# An antibody Fv against a phage coil-containing protein

The surface covered by this antibody Fv was largely helical, with aromatic and aliphatic side chains set among many glutamates. It belonged to a coil-containing protein from an unclassified Caudoviricetes phage, and the sequence used may be just one domain. Nothing was measured in a laboratory: the structures were computed, and each effect was judged from a prediction of the interface.

Target sequence: MKRYPATVVDYPKFYYAARRGGGSDIEWIRGQLSRLDRENRAIACEIYEDKYLNLFNQGRYLEAREAANRWLIEFASEYGISKKEMEEVKVSEKTRKRIFEMIERIKSMKPRAKTILELHRESMKGKGRI

Starting design: VH: QVQLVQSGAEVKKPGESVKVSCKASGYSFIAYSIHWVRQAPGQGLEWMGWIMPVAGNTQYNEKFKGRVTITADKSTSTAYMELSSLRSEDTAVYYCARSMLGLQYWGQGTTVTVSS VL: DIQMTQSPSSLSASVGDRVTITCKASQNIYEKLAWYQQKPGKAPKLLISSASTLQSGVPSRFSGSGSGTDFTLTISSLQPEDFATYFCQQFYSNPYTFGQGTKVEIK

Backbone model:
């Protein structure tokens, strides 16, 4: 098993993903991790990966999924904010995101520098690129 | 079965230090935090701190700031609590406990007596 | 620090009685509360986690309720083995404080 640096960790590197078009546990896992601060997210991902891979490498795929997910919800419930508290945070974040999106919309109505693709297209006759 | 076995009773003088061990078995040591709780004679329970053995990160009750150190040895599945600069009011039973949504499994307790 | 205040500090009850113990937090702790039973000379035993979740092996006569600041442990029909001291503990913020305890005595 190979461990990834904590700086990569917004979610575990190993988790259940269904066959093509079936989805995965990743959105549910991210939901649980969002209840944790950054330090505890990194810890949770490390332990989740260990629990998942231990059973997965033995060919016990359903047990790997169940054990890792059960552990994660308990960990997030103990070391994370409550479900009600998370709803309060989401409302505040939604408001902040709406303001940010409004600002970005206003910025997009102004002339912008040409994209790298636009500049490349203009220089197709061997001119340098950026 | 999950089991936490603590080191034996200690008698200390003021100003000394004590280090209590807590050997865990029957579960994945790295997956659960270990908490330390003490109880003075005839008194209630007092939370001292915890460690997450996977990373060795800790939290401490500020009341004990600078006097308590919690460590873990993953190779022996053993947690340790060291309390320095002992005073008579540190006379208590010291417990380790494994946590997941509460302190589910407790050690048998270690009596520390501080007297001159 | 979050103060956890239990009521009553002690009570006397008979086998078969319904017993209610309350725990009040000095601030909102949501559902992050546990209940413990402790008998003399022994370590505490976890009864209830997350305010209302009964632990495996704990008799169904024990129940917990509440959220926010007001929490209740109920023993529906007191049994001889239930004479003990009961503690609540919050897990919302460091330090994870305990209530002062409620001693349940026979007679």
């Amino acid at each position: 098993m190979k461990r990834y640096p904590a700086t990569v960790v917004d979610y575990p590197k190993f988790y259940y993903a269904a066959r093509r078009g079936g989805g995965s546990d990743i959105e549910w896992i991210r939901g649980q991790l969002s209840r944790l601060d950054r330090e505890n997210r990194a810890i949770a991902c490390e332990i989740y990966e260990d629990k998942y891979l231990n059973l997965f490498n033995q060919g016990r795929y359903l047990e790997a999924r169940e054990a890792a997910n059960r552990w994660l919800i308990e960990f997030a419930s103990e070391y994370g904010i409550s479900k009600k508290e998370m709803e309060e945070v989401k409302v505040s974040e939604k408001t902040r995101k709406r303001i940010f999106e409004m600002i970005e919309r206003i910025k997009s109505m102004k002339p912008r520098a040409k994209t790298i693709l636009e500049l490349h297209r203009e220089s197709m006759k061997g001119k340098g690129r950026i | 079965q999950v089991q936490l076995v603590q080191s034996g009773a200690e008698v200390k003088k003021p100003g000394e230090s004590v280090k209590v061990s807590c050997k865990a078995s029957g579960y994945s040591f790295i997956a659960y935090s270990i908490h330390w709780v003490r109880q003075a004679p005839g008194q209630g329970l007092e939370w001292m701190g915890w460690i997450m053995p996977v990373a060795g990160n800790t939290q401490y009750n500020e009341k004990f700031k600078g006097r308590v150190t919690i460590t873990a040895d993953k190779s022996t599945s053993t947690a340790y609590m060291e309390l320095s600069s002992l005073r008579s009011e540190d006379t208590a039973v010291y417990y380790c406990a494994r946590s997941m949504l509460g302190l589910q499994y407790w050690g048998q307790g270690t009596t520390v007596t501080v007297s001159s | 620090d979050i103060q956890m205040t239990q009521s009553p500090s002690s009570l006397s009850a008979s086998v078969g009685d319904r017993v209610t113990i309350t725990c009040k937090a000095s601030q909102n702790i949501y559902e992050k509360l546990a209940w413990y039973q402790q008998k003399p000379g022994k370590a505490p035993k976890l009864l209830i986690s997350s305010a209302s979740t009964l632990q495996s092996g704990v008799p169904s006569r024990f129940s917990g309720s509440g959220s926010g600041t007001d929490f209740t442990l109920t023993i529906s029909s007191l049994q001889p083995e239930d004479f003990a001291t009961y503690f609540c503990q919050q897990f919302y913020s460091n330090p994870y404080t305990f209530g002062q305890g409620t001693k349940v005595e026979i007679k």

Numbering runs sequentially along each chain. Binder residues are marked VH or VL, and unmarked residues belong to the target. Each step made one replacement in the baseline, the best design up to that point.

## Around W71 and the E85 helix

Step 1 changed Y to E at position 32 of VH, where the tyrosine had only grazed K51 and W71. The variant was predicted to bind far more weakly and was discarded. No reliable pose emerged, so the cause was uncertain, although trading a ring for a carboxylate near an acidic surface could plausibly have been costly.

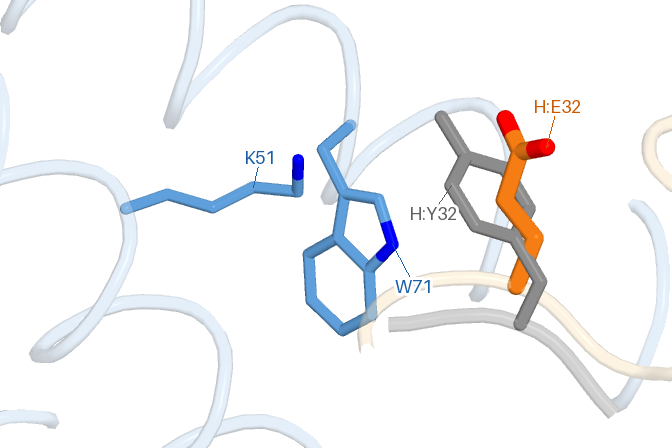
Y to E at VH position 32 beside K51 and W71, with the old side chain gray, the new one orange and target residues blue. Dashes in these pictures mark polar contacts in a single prediction; only those that persist from model to model count as bonds in the text.

Step 2 changed Y to R at position 92 of VL, where the tyrosine had hydrogen-bonded to E85. This design was predicted to bind more tightly and became the baseline. The arginine formed a salt bridge with the same glutamate. Pairing opposite charges probably outweighed the accompanying loss of a backbone hydrogen bond from VH M100 to E78.

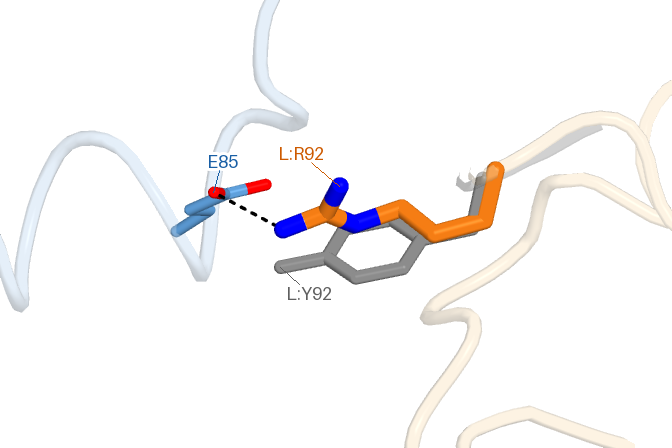
Y to R at VL position 92, with E85.

Nearby, VL Y30 lay against S82, K84, E85 and E88 and hydrogen-bonded to E88. Step 3 changed Y to K at this position. Predicted binding stayed about the same, and the baseline stood. The lysine made a salt bridge with E85 but gave up the other contacts, while VH S99 and VL K32 lost hydrogen bonds to E78 and G80, respectively. Gains and losses may have cancelled.

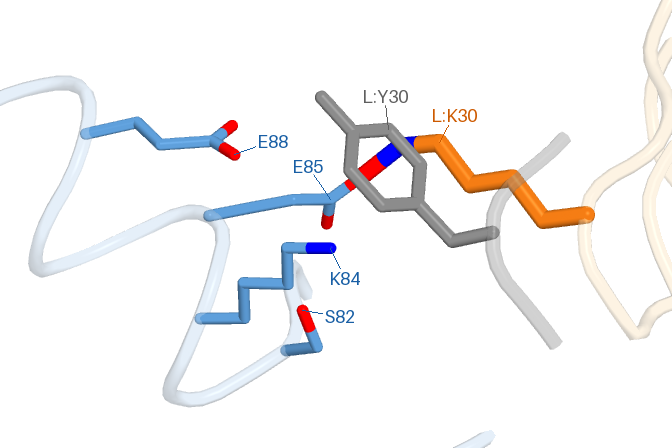
Y to K at VL position 30, with S82, K84, E85 and E88.

## CDR-H2 and CDR-L1

Step 4 changed N to D at position 57 of VH. The asparagine touched M1 in the baseline and had hydrogen-bonded to E39 in the starting model. Far weaker binding was predicted, and the replacement was dropped. The complex could not be modelled with confidence. Since the two side chains are nearly the same size, repulsion from E39 was a reasonable, unconfirmed explanation.

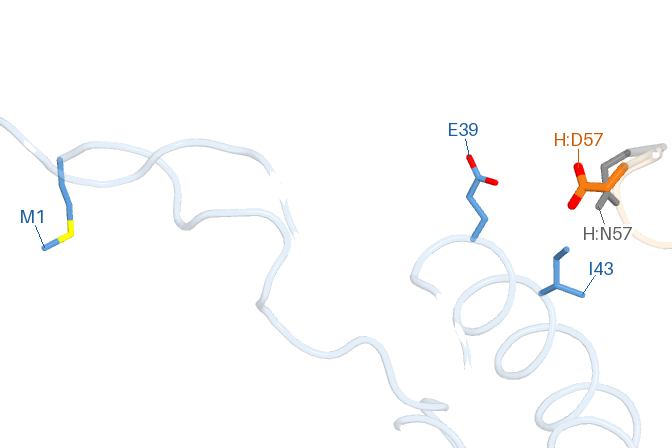
N to D at VH position 57, with M1, E39 and I43.

Step 5 returned to the tyrosine lying along S82, K84, E85 and E88, changing Y to W at position 30 of VL. The prediction hardly moved, so tyrosine stayed. Tryptophan covered the same residues and hydrogen-bonded to E85 instead of E88, apparently an even exchange.

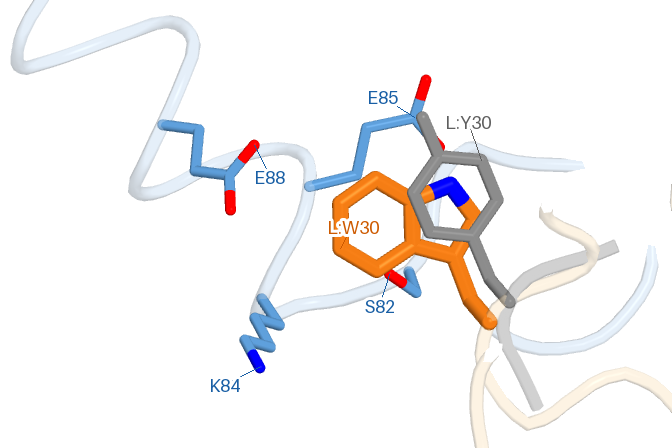
Y to W at VL position 30, with S82, K84, E85 and E88.

In step 6, the replacement was M to I at position 52 of VH, whose methionine nestled against I43, F75 and Y79. The result was predicted to bind more weakly and was set aside. Isoleucine retained only the contact with F75. Though equally hydrophobic, its shorter, branched side chain probably could not span the patch as flexible methionine had.

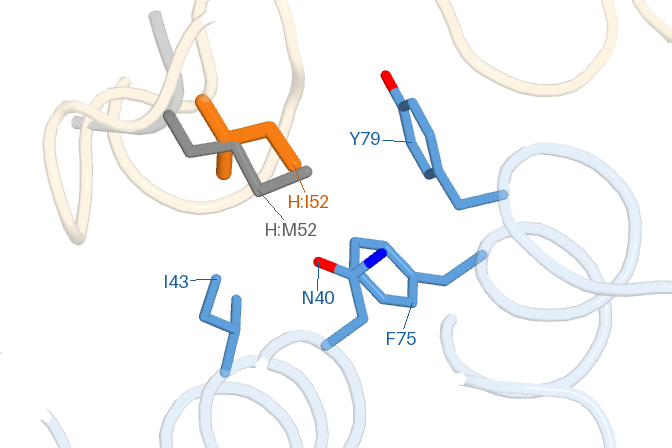
M to I at VH position 52, with N40, I43, F75 and Y79.

Step 7 changed Y to L at position 30 of VL, removing the ring that rested on S82, K84, E85 and E88. Once more, predicted binding was essentially level and the baseline remained. Leucine touched only E85. With lysine, tryptophan and leucine all tolerated, the tyrosine's broad contact seemed to contribute little that was specific.

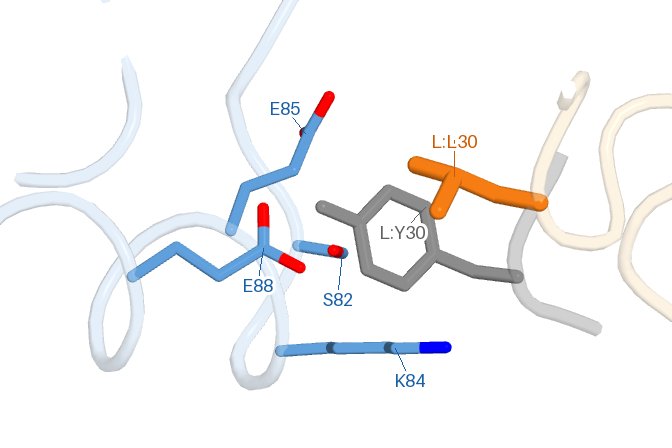
Y to L at VL position 30, with S82, K84, E85 and E88.

## Along the helix from A42 to K51

Step 8 changed S to L at position 28 of VH, a serine in marginal contact with D50. The variant was predicted to bind more weakly and was not kept. Leucine merely brushed K51, and VL F91 lost its contact with E78. These small shifts did not clearly explain the result, though the charged rim offered leucine little to bury itself against.

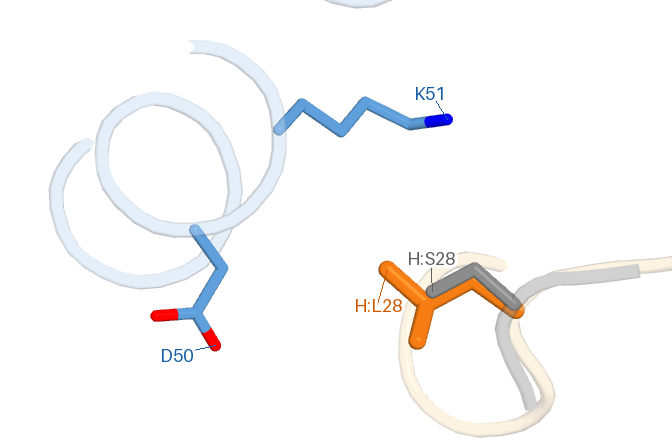
S to L at VH position 28, with D50 and K51.

Step 9 changed A to R at position 55 of VH. The alanine had touched Y4 and shared a backbone hydrogen bond with K2. Tighter binding was predicted, making this the new baseline. In place of those contacts, arginine lay against A42 and I43 and formed a salt bridge with E46. Its long side chain probably suited the helix by offering both a nonpolar stem and a positive tip.

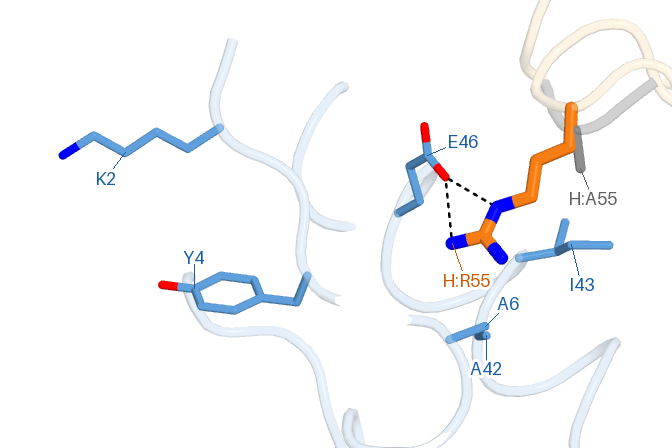
A to R at VH position 55, with K2, Y4, A6, A42, I43 and E46.

## Facing Y79 and the aromatic patch

VH S33 hydrogen-bonded to Y79, and step 10 changed S to E at that position. The design was predicted to bind far more weakly and was rejected. Glutamate kept a hydrogen bond to Y79 and even paired with R129, but it sat close to E78. The pose shifted, and VH W50, VH M52 and VH V54 each lost packing. Like-charge repulsion, perhaps compounded by bulk, was the likely cause.

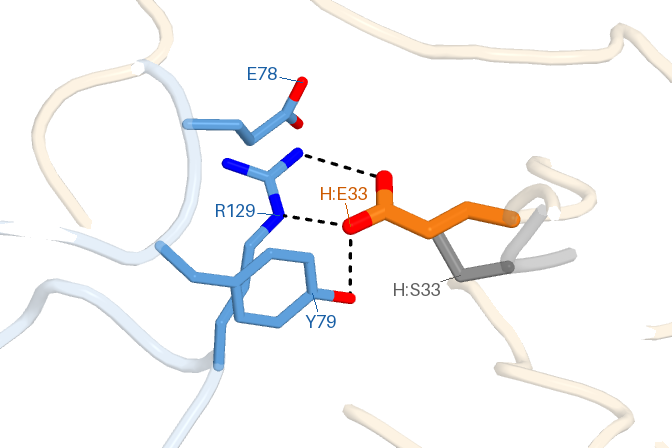
S to E at VH position 33, with E78, Y79 and R129.

Step 11 changed S to L at position 33 of VH, again replacing the hydroxyl bonded to Y79. This variant was predicted to bind more weakly, so serine remained. Leucine pressed against Y79 without the hydrogen bond, while VH W50 and VH M52 lost touch with that ring. Both replacements were larger than serine and disturbed neighbouring contacts, suggesting a site with little spare room.

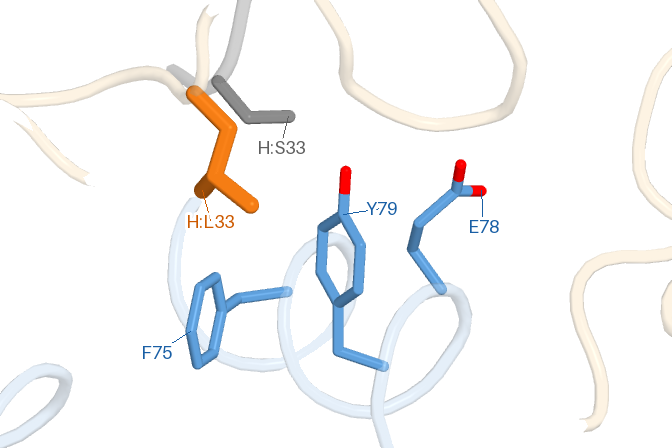
S to L at VH position 33, with F75, E78 and Y79.

Step 12 changed I to T at position 30 of VH, which only skimmed I47 and D50. No appreciable difference in binding was predicted, and isoleucine stayed. Threonine kept a faint contact with I47, consistent with a peripheral position that had little to lose.

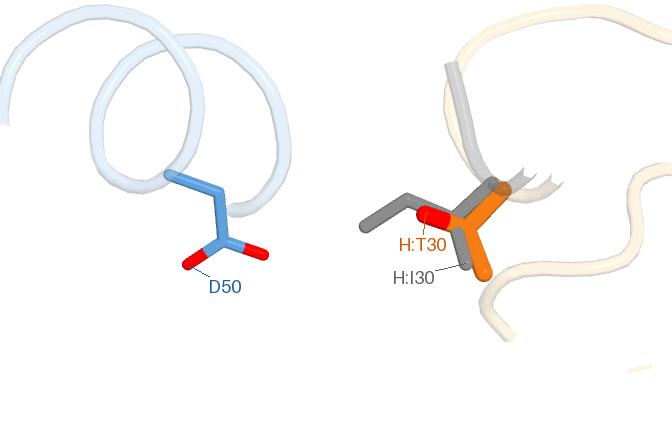
I to T at VH position 30, with D50.

In step 13, the replacement was M to Y at position 100 of VH. The methionine packed against W71, E74 and F75, with a backbone hydrogen bond to E78. Binding was predicted to weaken, and the baseline held. Tyrosine touched and hydrogen-bonded to E74 but lost the other contacts. A rigid ring probably fitted the aromatic patch less well than a pliable chain.

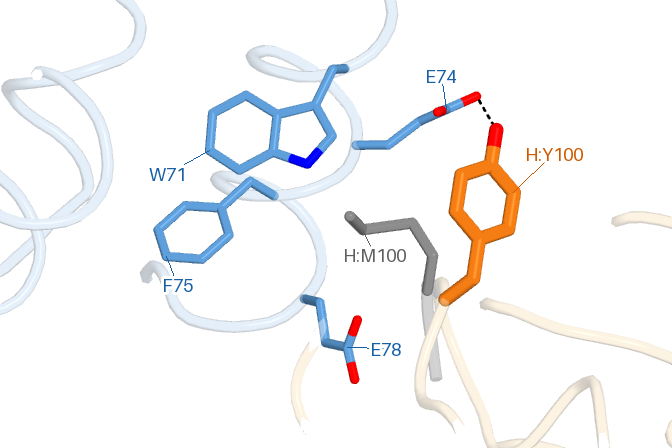
M to Y at VH position 100, with W71, E74, F75 and E78.

Step 14 changed A to V at position 31 of VH, whose backbone hydrogen-bonded to W71. The variant was predicted to bind more weakly and was abandoned. Valine preserved that bond and added contact with I47, so the contacts did not account for the decline. Branching close to the backbone may have strained the loop.

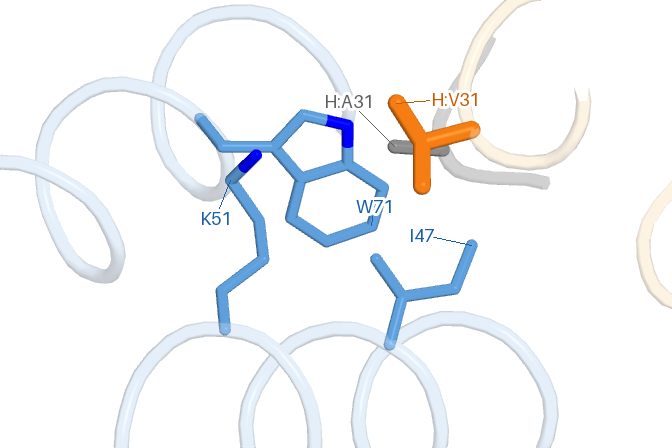
A to V at VH position 31, with I47, K51 and W71.

## CDR-H3 and CDR-H1

Step 15 changed G to S at position 102 of VH, where glycine had no consistent contact with the target. The design was predicted to bind more tightly and took over as the baseline. Serine hydrogen-bonded to E78 through both backbone and side chain, and VH M100 gained packing on E78 and Y79 and a backbone bond to Y79. VH S99 lost its bond to E78, and some other packing was shed. On balance, the small hydroxyl probably helped the loop settle around the glutamate.

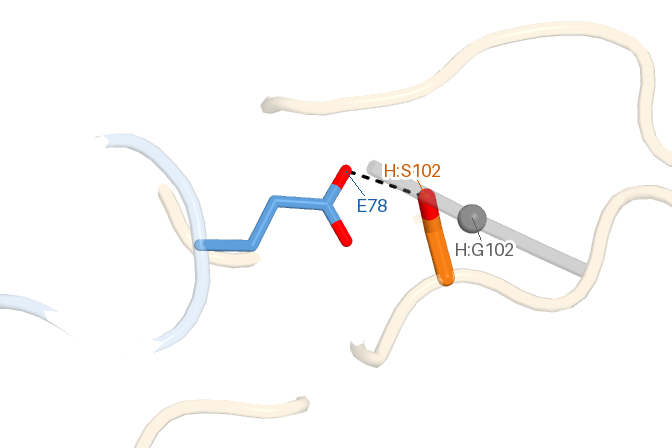
G to S at VH position 102, with E78.

Step 16 repeated I to T at position 30 of VH, in a baseline where the isoleucine now rested on D50. Predicted binding was again about unchanged, and the replacement was not adopted. Threonine only grazed I47, suggesting that the D50 contact mattered little.

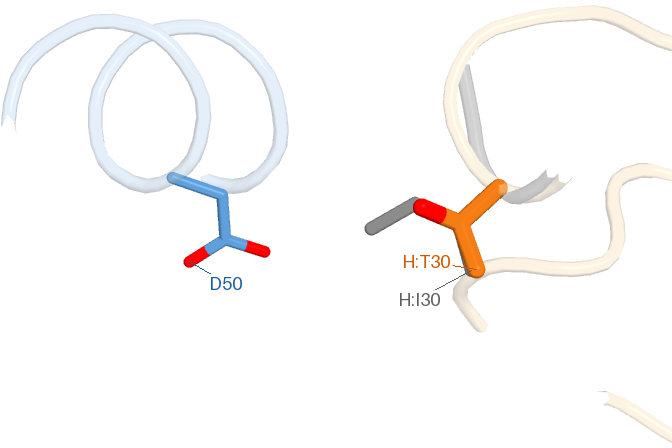
I to T at VH position 30, with D50.

Step 17 changed Y to F at position 32 of VH, whose ring by now lay against W71. The two designs were predicted to bind about equally, so tyrosine was retained. Phenylalanine preserved the W71 contact. The hydroxyl therefore seemed dispensable, and the decline in step 1 more likely reflected the lost ring, the added charge or both.

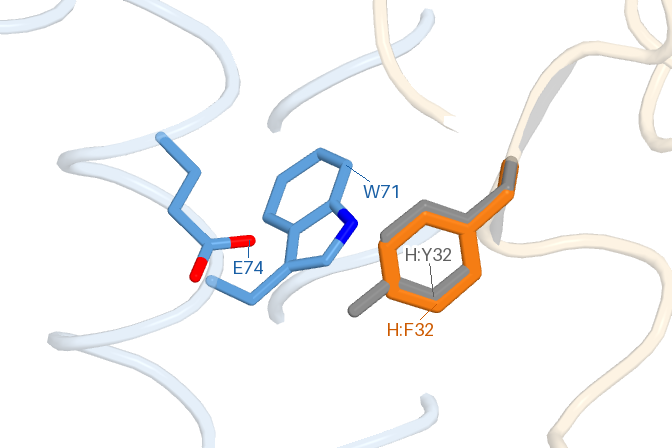
Y to F at VH position 32, with W71 and E74.

## The interface as a whole

The best design came from step 15 and carried Y to R at position 92 of VL, A to R at position 55 of VH and G to S at position 102 of VH. It was predicted to bind far more tightly than the starting Fv, although confidence in the modelled interface was only moderate.

Final design: VH: QVQLVQSGAEVKKPGESVKVSCKASGYSFIAYSIHWVRQAPGQGLEWMGWIMPVRGNTQYNEKFKGRVTITADKSTSTAYMELSSLRSEDTAVYYCARSMLSLQYWGQGTTVTVSS VL: DIQMTQSPSSLSASVGDRVTITCKASQNIYEKLAWYQQKPGKAPKLLISSASTLQSGVPSRFSGSGSGTDFTLTISSLQPEDFATYFCQQFRSNPYTFGQGTKVEIK

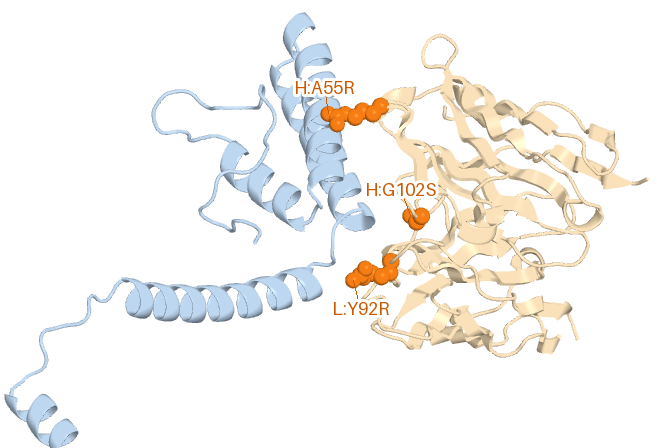
The final complex, with the target pale blue, the binder pale orange and side chains that differ from the start shown as orange spheres.

The predictions favored a flexible hydrophobic centre with well-placed polar partners around it. Methionines at VH 52 and VH 100 covered the patch formed by I43, W71, F75 and Y79. Small residues suited the nearby positions: alanine at VH 31, serine at VH 33 for Y79, and serine at VH 102 for E78. Either aromatic ring tested served at VH 32. On the flanks, arginines at VH 55 and VL 92 paired with E46 and E85, whereas position 30 in both chains tolerated change without gain, even when lysine in VL formed a salt bridge.

Above all, the predictions argued against acidic residues at VH 32, 33 and 57. They also disfavored larger hydrophobic side chains at VH 28, 31 and 33, and branched or rigid substitutes for the central methionines.